Scientist: The target is bacterial glycine cleavage system H protein: MLILDELCYSEEHIWVRREGDHTVTLGITDYAQSELGALSYVELPNEGDEIMPYESFGSIECSRIVTDLYAPLAGHVLEVNEDVIDDPAIINHSPYKEGWVIRAKLSSSDELDRLMSADDYEEYVLDGKL

The starting nanobody is: QVQLQESGGGLVQAGGSLRLSCAASGITIKAAPAAWYRQTPGKQRERIAIISRRGYPYYVDSVKGRFTISRDDAKNTMYLQMNSLIPEDTAVYYCNLWLLERIIAVKFWGRGTQVTVSS

Modelled complex:
């Protein structure tokens, strides 16, 4: 289970990278992609769509389940990763690099303060396994 | 067995206040995000407030500034304080918890409580 120290994390297994200028990149954590297995389909929002905490902004499908992607913060979509739509397995092989899913503009900089650190996320995941 | 029990609904005049409670049993309310939904006849159930596992509240615009979601972990109970009520707030209010079992959401719902705001 790989967890990068520089990222923020949600309880719904979305990582968030600060890009500056109230812009963030979102993706699925290494833990979540490992638990899902090989992905066959990814549905992402449209540019300009609003996102709100704990609301679905997309979905993913593997051979065993279909599950939603839940937004970790409030904002609006600037860009979606078309490469991941074309080849969802990118998320499995490169969850933190090529496997990003959307870029978004934050509604407020305070949104990031409400997310988990890498240490908090690791503890959260390990407690869930027990 | 997980059970959610809403209470505190009723009839109130416009401009008035109500406090809804959602008591949980069979699950620790702190373990999951907790939300209030409402539903009017003929419409889909709408989430109006949610409080994160870590205690951060979020609201839809229509209730922001008037409603406050909170949680008492010791009593295993979630609350919705509703102030400055308007007739448009008339609905059945439901509490909701959902828990990720690893990556799969498991959702729990209360039976709902009616709130009626008279003009």
């Amino acid at each position: 289970m790989l967890i990068l120290d520089e990222l923020c994390y949600s309880e719904e297994h979305i990582w968030v990278r600060r890009e500056g200028d109230h812009t963030v990149t979102l993706g699925i954590t290494d833990y979540a992609q490992s638990e899902l297995g090989a992905l066959s389909y990814v549905e992402l929002p449209n540019e300009g769509d609003e996102i709100m905490p704990y609301e679905s902004f997309g979905s993913i499908e593997c051979s065993r389940i279909v599950t939603d992607l839940y937004a970790p913060l409030a904002g609006h979509v600037l860009e979606v990763n078309e490469d991941v739509i074309d080849d969802p397995a990118i998320i499995n092989h490169s969850p933190y690099k090529e496997g990003w899913v959307i870029r978004a503009k934050l509604s407020s900089s305070d949104e990031l303060d409400r997310l988990m650190s890498a240490d908090d996320y690791e503890e959260y995941v390990l407690d869930g396994k027990l | 067995q997980v059970q959610l029990q809403e209470s505190g609904g009723g009839l109130v005049q416009a401009g008035g206040s109500l406090r809804l409670s959602c008591a949980a049993s069979g699950i620790t309310i702190k373990a999951a995000p907790a939300a209030w939904y409402r539903q009017t006849p003929g419409k889909q159930r709408e989430r109006i407030a949610i409080i994160s596992r870590r205690g951060y509240p979020y609201y839809v615009d229509s209730v922001k500034g008037r409603f406050t979601i909170s949680r008492d972990d010791a009593k295993n109970t979630m609350y919705l304080q509703m102030n400055s009520l308007i007739p448009e707030d008339t609905a059945v209010y439901y509490c909701n918890l959902w828990l990720l079992e690893r990556i799969i959401a498991v959702k729990f719902w209360g039976r709902g409580t009616q709130v009626t705001v008279s003009s």

With each chain numbered sequentially, rather than by antibody convention, how does it sit?

Colleague: The structures and binding effects are all computed, not measured, and may be mistaken. Binder P33, I50, S52, Y58 and W98 gather around target Y54, with framework R47 pairing with target E55. CDR2 also reaches target E11, R114 and Y124, while CDR3 extends from target E12 to the helix carrying E35 and L36.

Scientist: Could A32T+P33I+W98R in the binder weaken the interaction?

Colleague: Unlikely; it is predicted to strengthen it, and becomes the running best. In CDR3, R98 turns tryptophan's contact with target E12 into a salt bridge and hydrogen-bonds to the target's Y54 backbone. In CDR1, I33 reaches target E12 as well as Y54, while T32 makes no lasting contact. A positive charge plausibly suits this acidic spot, though no replacement can be credited alone.

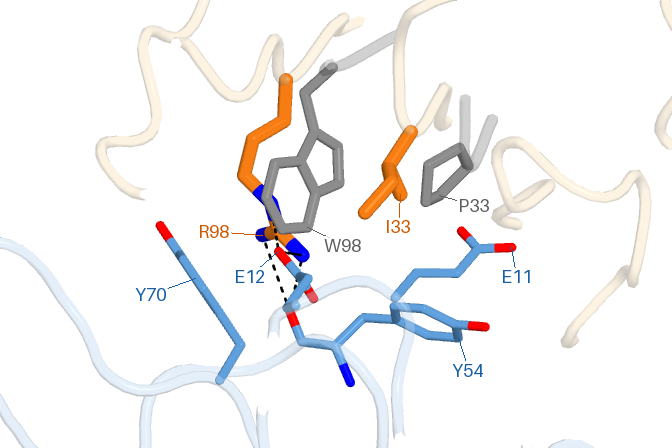
W98R and P33I near target E12, Y54 and Y70, with old side chains gray, new ones orange and target residues blue. Throughout, dashed lines are the polar contacts of just the one model drawn; only those that persist from model to model count as bonds in the text.

Scientist: Give a verdict on R54Y+R102H+I103W: tighter, looser or the same?

Colleague: Looser, by prediction, so the running best stands. Removing the arginines costs CDR2 its salt bridge to target D120 and CDR3 its bridge to target E35. Binder W103 keeps isoleucine's contacts and adds a backbone hydrogen bond to target T67, apparently without making up the difference.

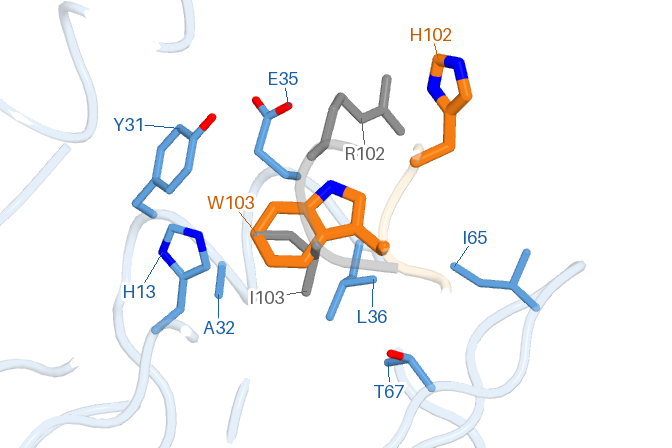
I103W and R102H near target H13, E35, L36 and T67.

Scientist: Briefly, what is the expected effect of Y58D+I103V?

Colleague: It is expected to enhance binding, and both are carried forward. In CDR2, D58 trades tyrosine's contact with target P53 for a salt bridge to target R114. The smaller V103 still fills the patch formed by target H13, Y31, A32, E35 and L36. Either the charge pairing or the fit could be responsible.

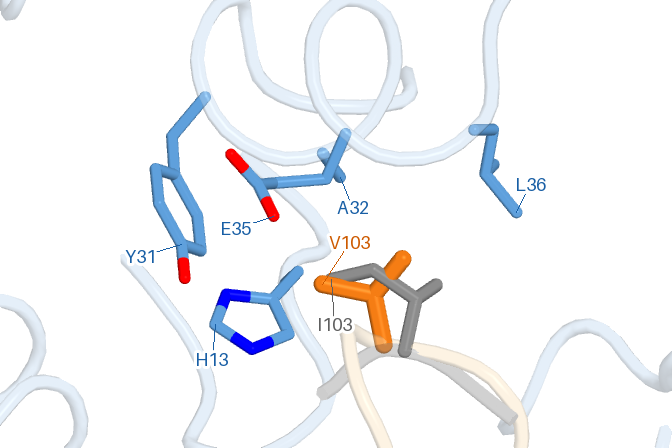
I103V among target H13, Y31, A32, E35 and L36.

Scientist: Would R53N+D58E be worth keeping?

Colleague: No, predicted binding declines. Binder E58 preserves the bridge to target R114, but N53 loses arginine's hold on target Y124 and only grazes E11. Neighbouring binder S52 and R54 also lose their hydrogen bonds to target E11, suggesting a loosened CDR2 despite new contacts elsewhere.

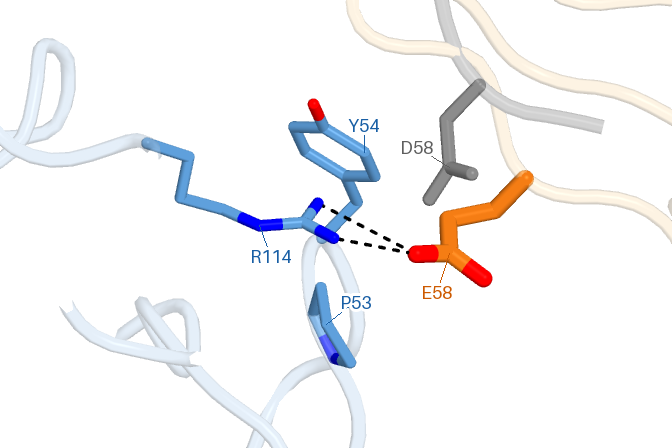
D58E beside target P53, Y54 and R114.

Scientist: Could I33A+I104L weaken the interaction?

Colleague: Yes, a large loss is predicted, and the step is dropped. Alanine at binder 33 seems too short to reach target E12 and Y54 as isoleucine does. In CDR3, L104 stays against target I65 but exchanges L36 for T67.

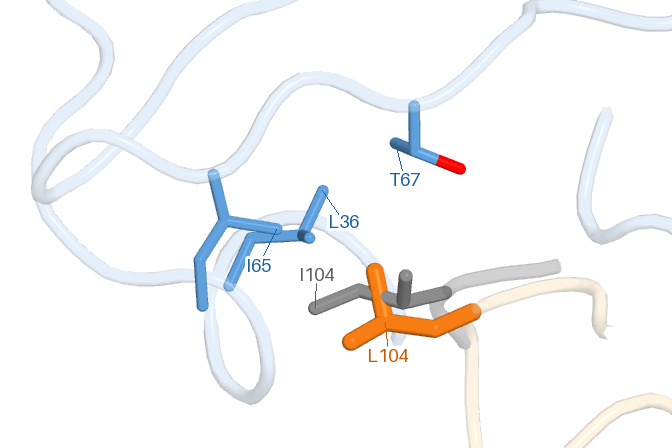
I104L beside target L36, I65 and T67.

Scientist: Tighter, looser or the same with R98I+V103L?

Colleague: Much looser in the prediction, so neither is kept. No reliable binding arrangement emerges, leaving no new contacts to explain it. Isoleucine cannot reproduce R98's salt bridge to target E12, and leucine might fit the helix patch differently, but both are inferences.

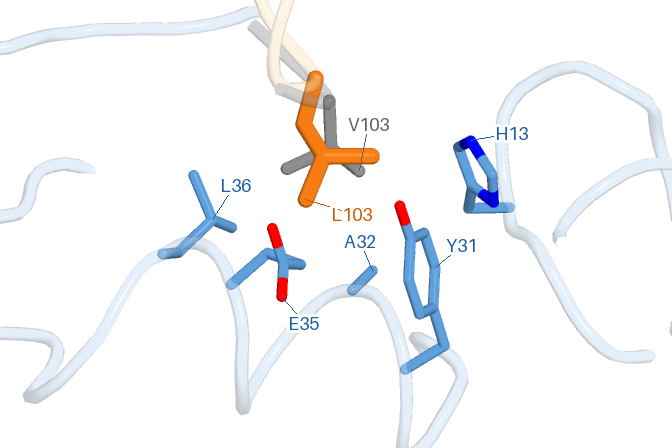
V103L with target H13, Y31, A32, E35 and L36.

Scientist: What effect should I expect from Y56F+R102K?

Colleague: Essentially none is predicted, and the running best stays. Binder K102 pairs with target E35 just as arginine does. In CDR2, F56 gives up tyrosine's contact with target R114, which suggests that contact matters little.

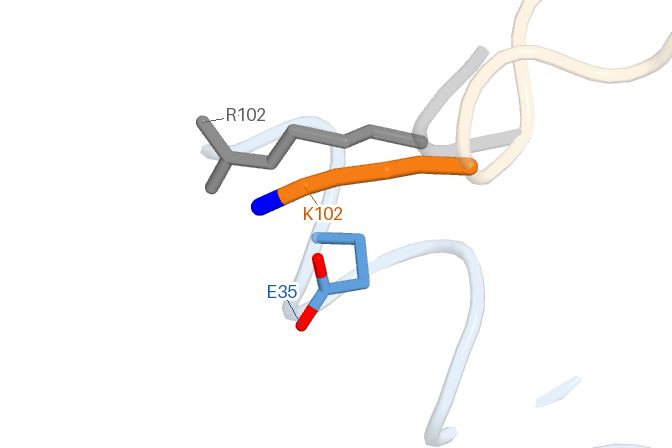
R102K beside target E35.

Scientist: If Y56F+I104L were adopted, would it be worth keeping?

Colleague: No, computed binding declines. Binder F56 again lets go of target R114, while L104 retains target L36 and I65 and adds T67. The contacts don't explain the loss well. Since Y56F is tolerated in the previous step, leucine's shape is the likelier cause.

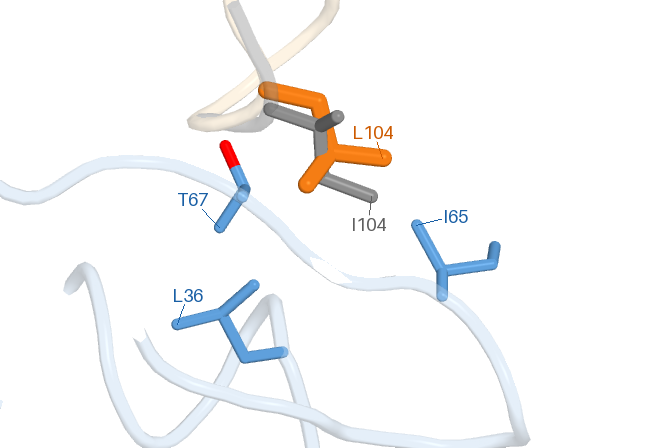
I104L with target L36, I65 and T67.

Scientist: Might R102P+I104V weaken binding?

Colleague: Unlikely; modelled binding strengthens, making this the running best. Binder P102 rests against target E35 in place of the salt bridge, and V104 touches target I65 and T67, leaving L36. Proline may stiffen CDR3, and valine keeps the branching near the backbone that leucine lacks, though their effects aren't separated.

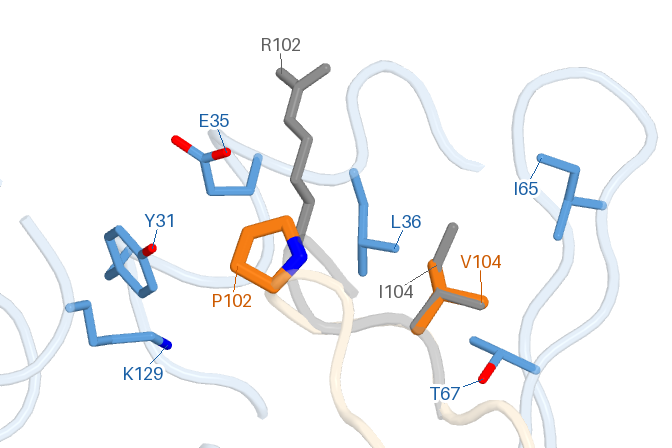
I104V and R102P near target E35, L36, I65 and T67.

Scientist: What is the verdict on I50L+S52K?

Colleague: Far looser, as modelled, so both are discarded. In CDR2, L50 still meets target Y54, but K52 lies against target E11 and Y54 without serine's hydrogen bond to E11. Binder I33 and R47 lose interactions with target Y54, perhaps through crowding. New salt bridges from binder R54 to target E123 and D127 apparently cannot compensate.

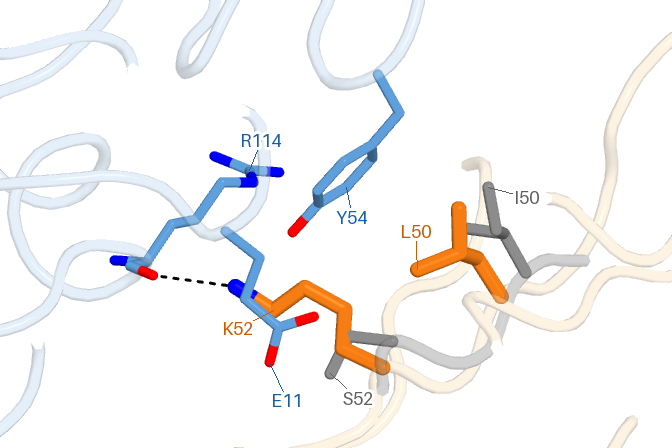
S52K and I50L near target E11, Y54 and R114.

Scientist: In short, what should S52Y+R53Q+P102Q do?

Colleague: It is expected to diminish binding sharply, leaving the running best unchanged. Binder Y52 loses serine's hydrogen bond to target E11, Q53 loses target Y124, and Q102 only brushes target E35. The causes are entangled, but this is another large loss with a bulky residue at binder 52.

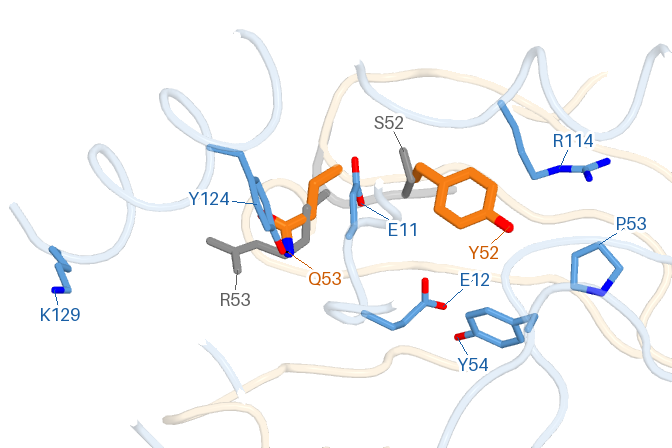
R53Q and S52Y near target E11, Y54, R114 and Y124.

Scientist: Is R53V+K107N worth adopting?

Colleague: Yes, predicted binding improves, and both join the running best. Binder V53 keeps the backbone hydrogen bond to target E11 and nestles against E11 and Y124, so arginine's hydrogen bond to Y124 looks dispensable. CDR3 position 107 hardly meets the target before or after. The gain comes despite binder R47 losing its bridge to target E55 and its bond to the Y54 backbone, so contacts explain it only partly.

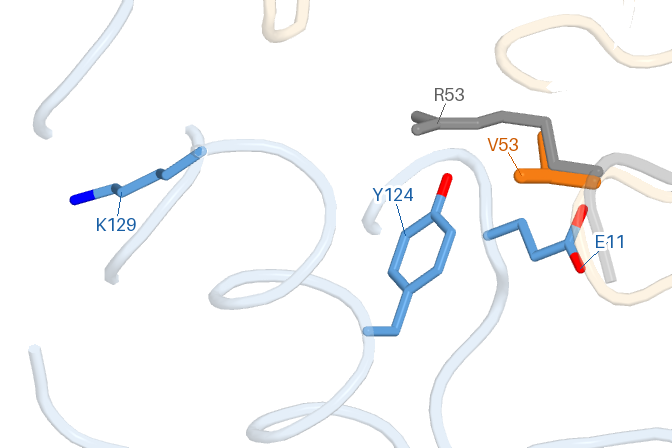
R53V beside target E11 and Y124.

Scientist: Could V103I+V104T weaken the interaction?

Colleague: Unlikely; it is predicted to stay similar, and the valines remain. Binder I103 covers the same patch as valine. T104 leaves target I65 and hydrogen-bonds to target T67, while binder A105 loses its backbone bond to that residue, perhaps an even trade.

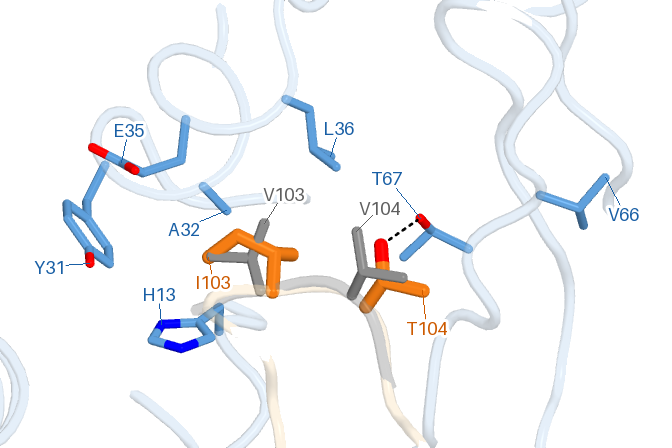
V103I and V104T near target H13, E35, L36 and T67.

Scientist: Your verdict on R54Y+D58E+V103Y?

Colleague: Much looser, by prediction, and none is retained. Tyrosine at binder 54 swaps the salt bridge to target D120 for a hydrogen bond to its backbone. Binder Y103 loses target H13, Y31 and A32, suggesting a poor fit, although size alone is no explanation, since tryptophan keeps those contacts. Binder E58 still pairs with target R114.

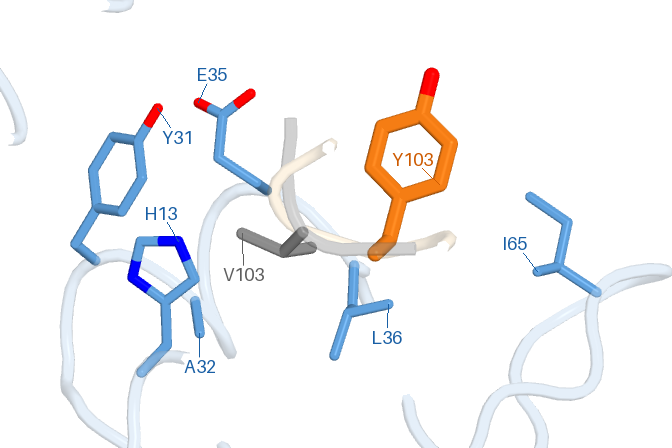
V103Y with target H13, Y31, A32, E35, L36 and I65.

Scientist: What is the expected effect of I33A+L100V?

Colleague: Binding is expected to fall steeply, so the running best holds. Binder A33 loses target E12 and Y54, and in CDR3, V100 only skims target E12, where leucine makes firm contact. Binder R98 also loses its salt bridge to E12, so the larger neighbours may help hold that pair together.

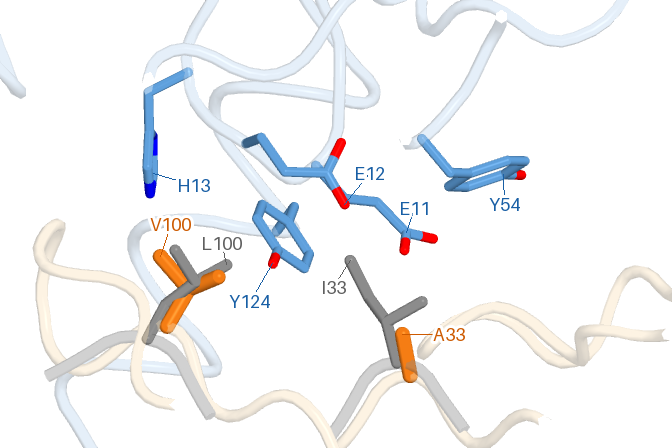
L100V and I33A near target E11, E12, H13 and Y54.

Scientist: Which design is best overall?

Colleague: The one carrying A32T+P33I+R53V+Y58D+W98R+R102P+I103V+I104V+K107N, predicted to bind far better than the start, with a confidently modelled interface: QVQLQESGGGLVQAGGSLRLSCAASGITIKATIAAWYRQTPGKQRERIAIISVRGYPDYVDSVKGRFTISRDDAKNTMYLQMNSLIPEDTAVYYCNLRLLEPVVAVNFWGRGTQVTVSS

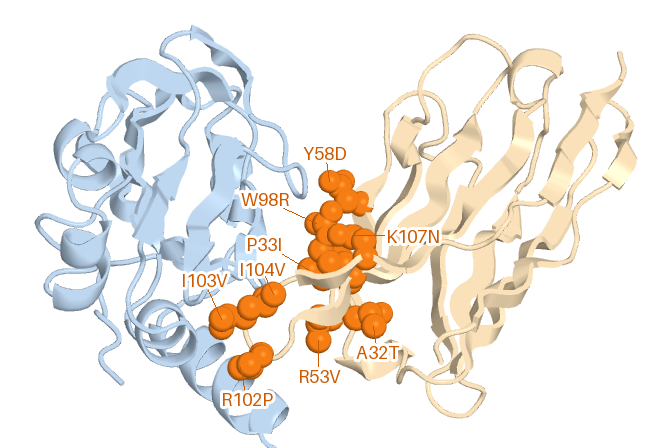
The final complex, with the target pale blue, the binder pale orange and side chains that differ from the start as orange spheres.

Scientist: What does this target want from a binder?

Colleague: The predictions favor hydrophobic contact framed by matching charges, though replacements come in groups, so individual roles are inferred. Binder I33, I50 and L100 cover target Y54 and E12. Arginines at binder 98 and 54 pair with target E12 and D120, and aspartate at 58 pairs with target R114. Near target E11, they favor a small hydrogen-bonding serine at binder 52 and valine at 53. In CDR3, they favor proline at 102, where charge seems unnecessary, and compact branched residues such as valine at 103 and 104.

They disfavor designs that shrink binder 33, put bulk at 52, remove the arginine at 54 or 98, or place an aromatic ring at 103 or leucine at 104.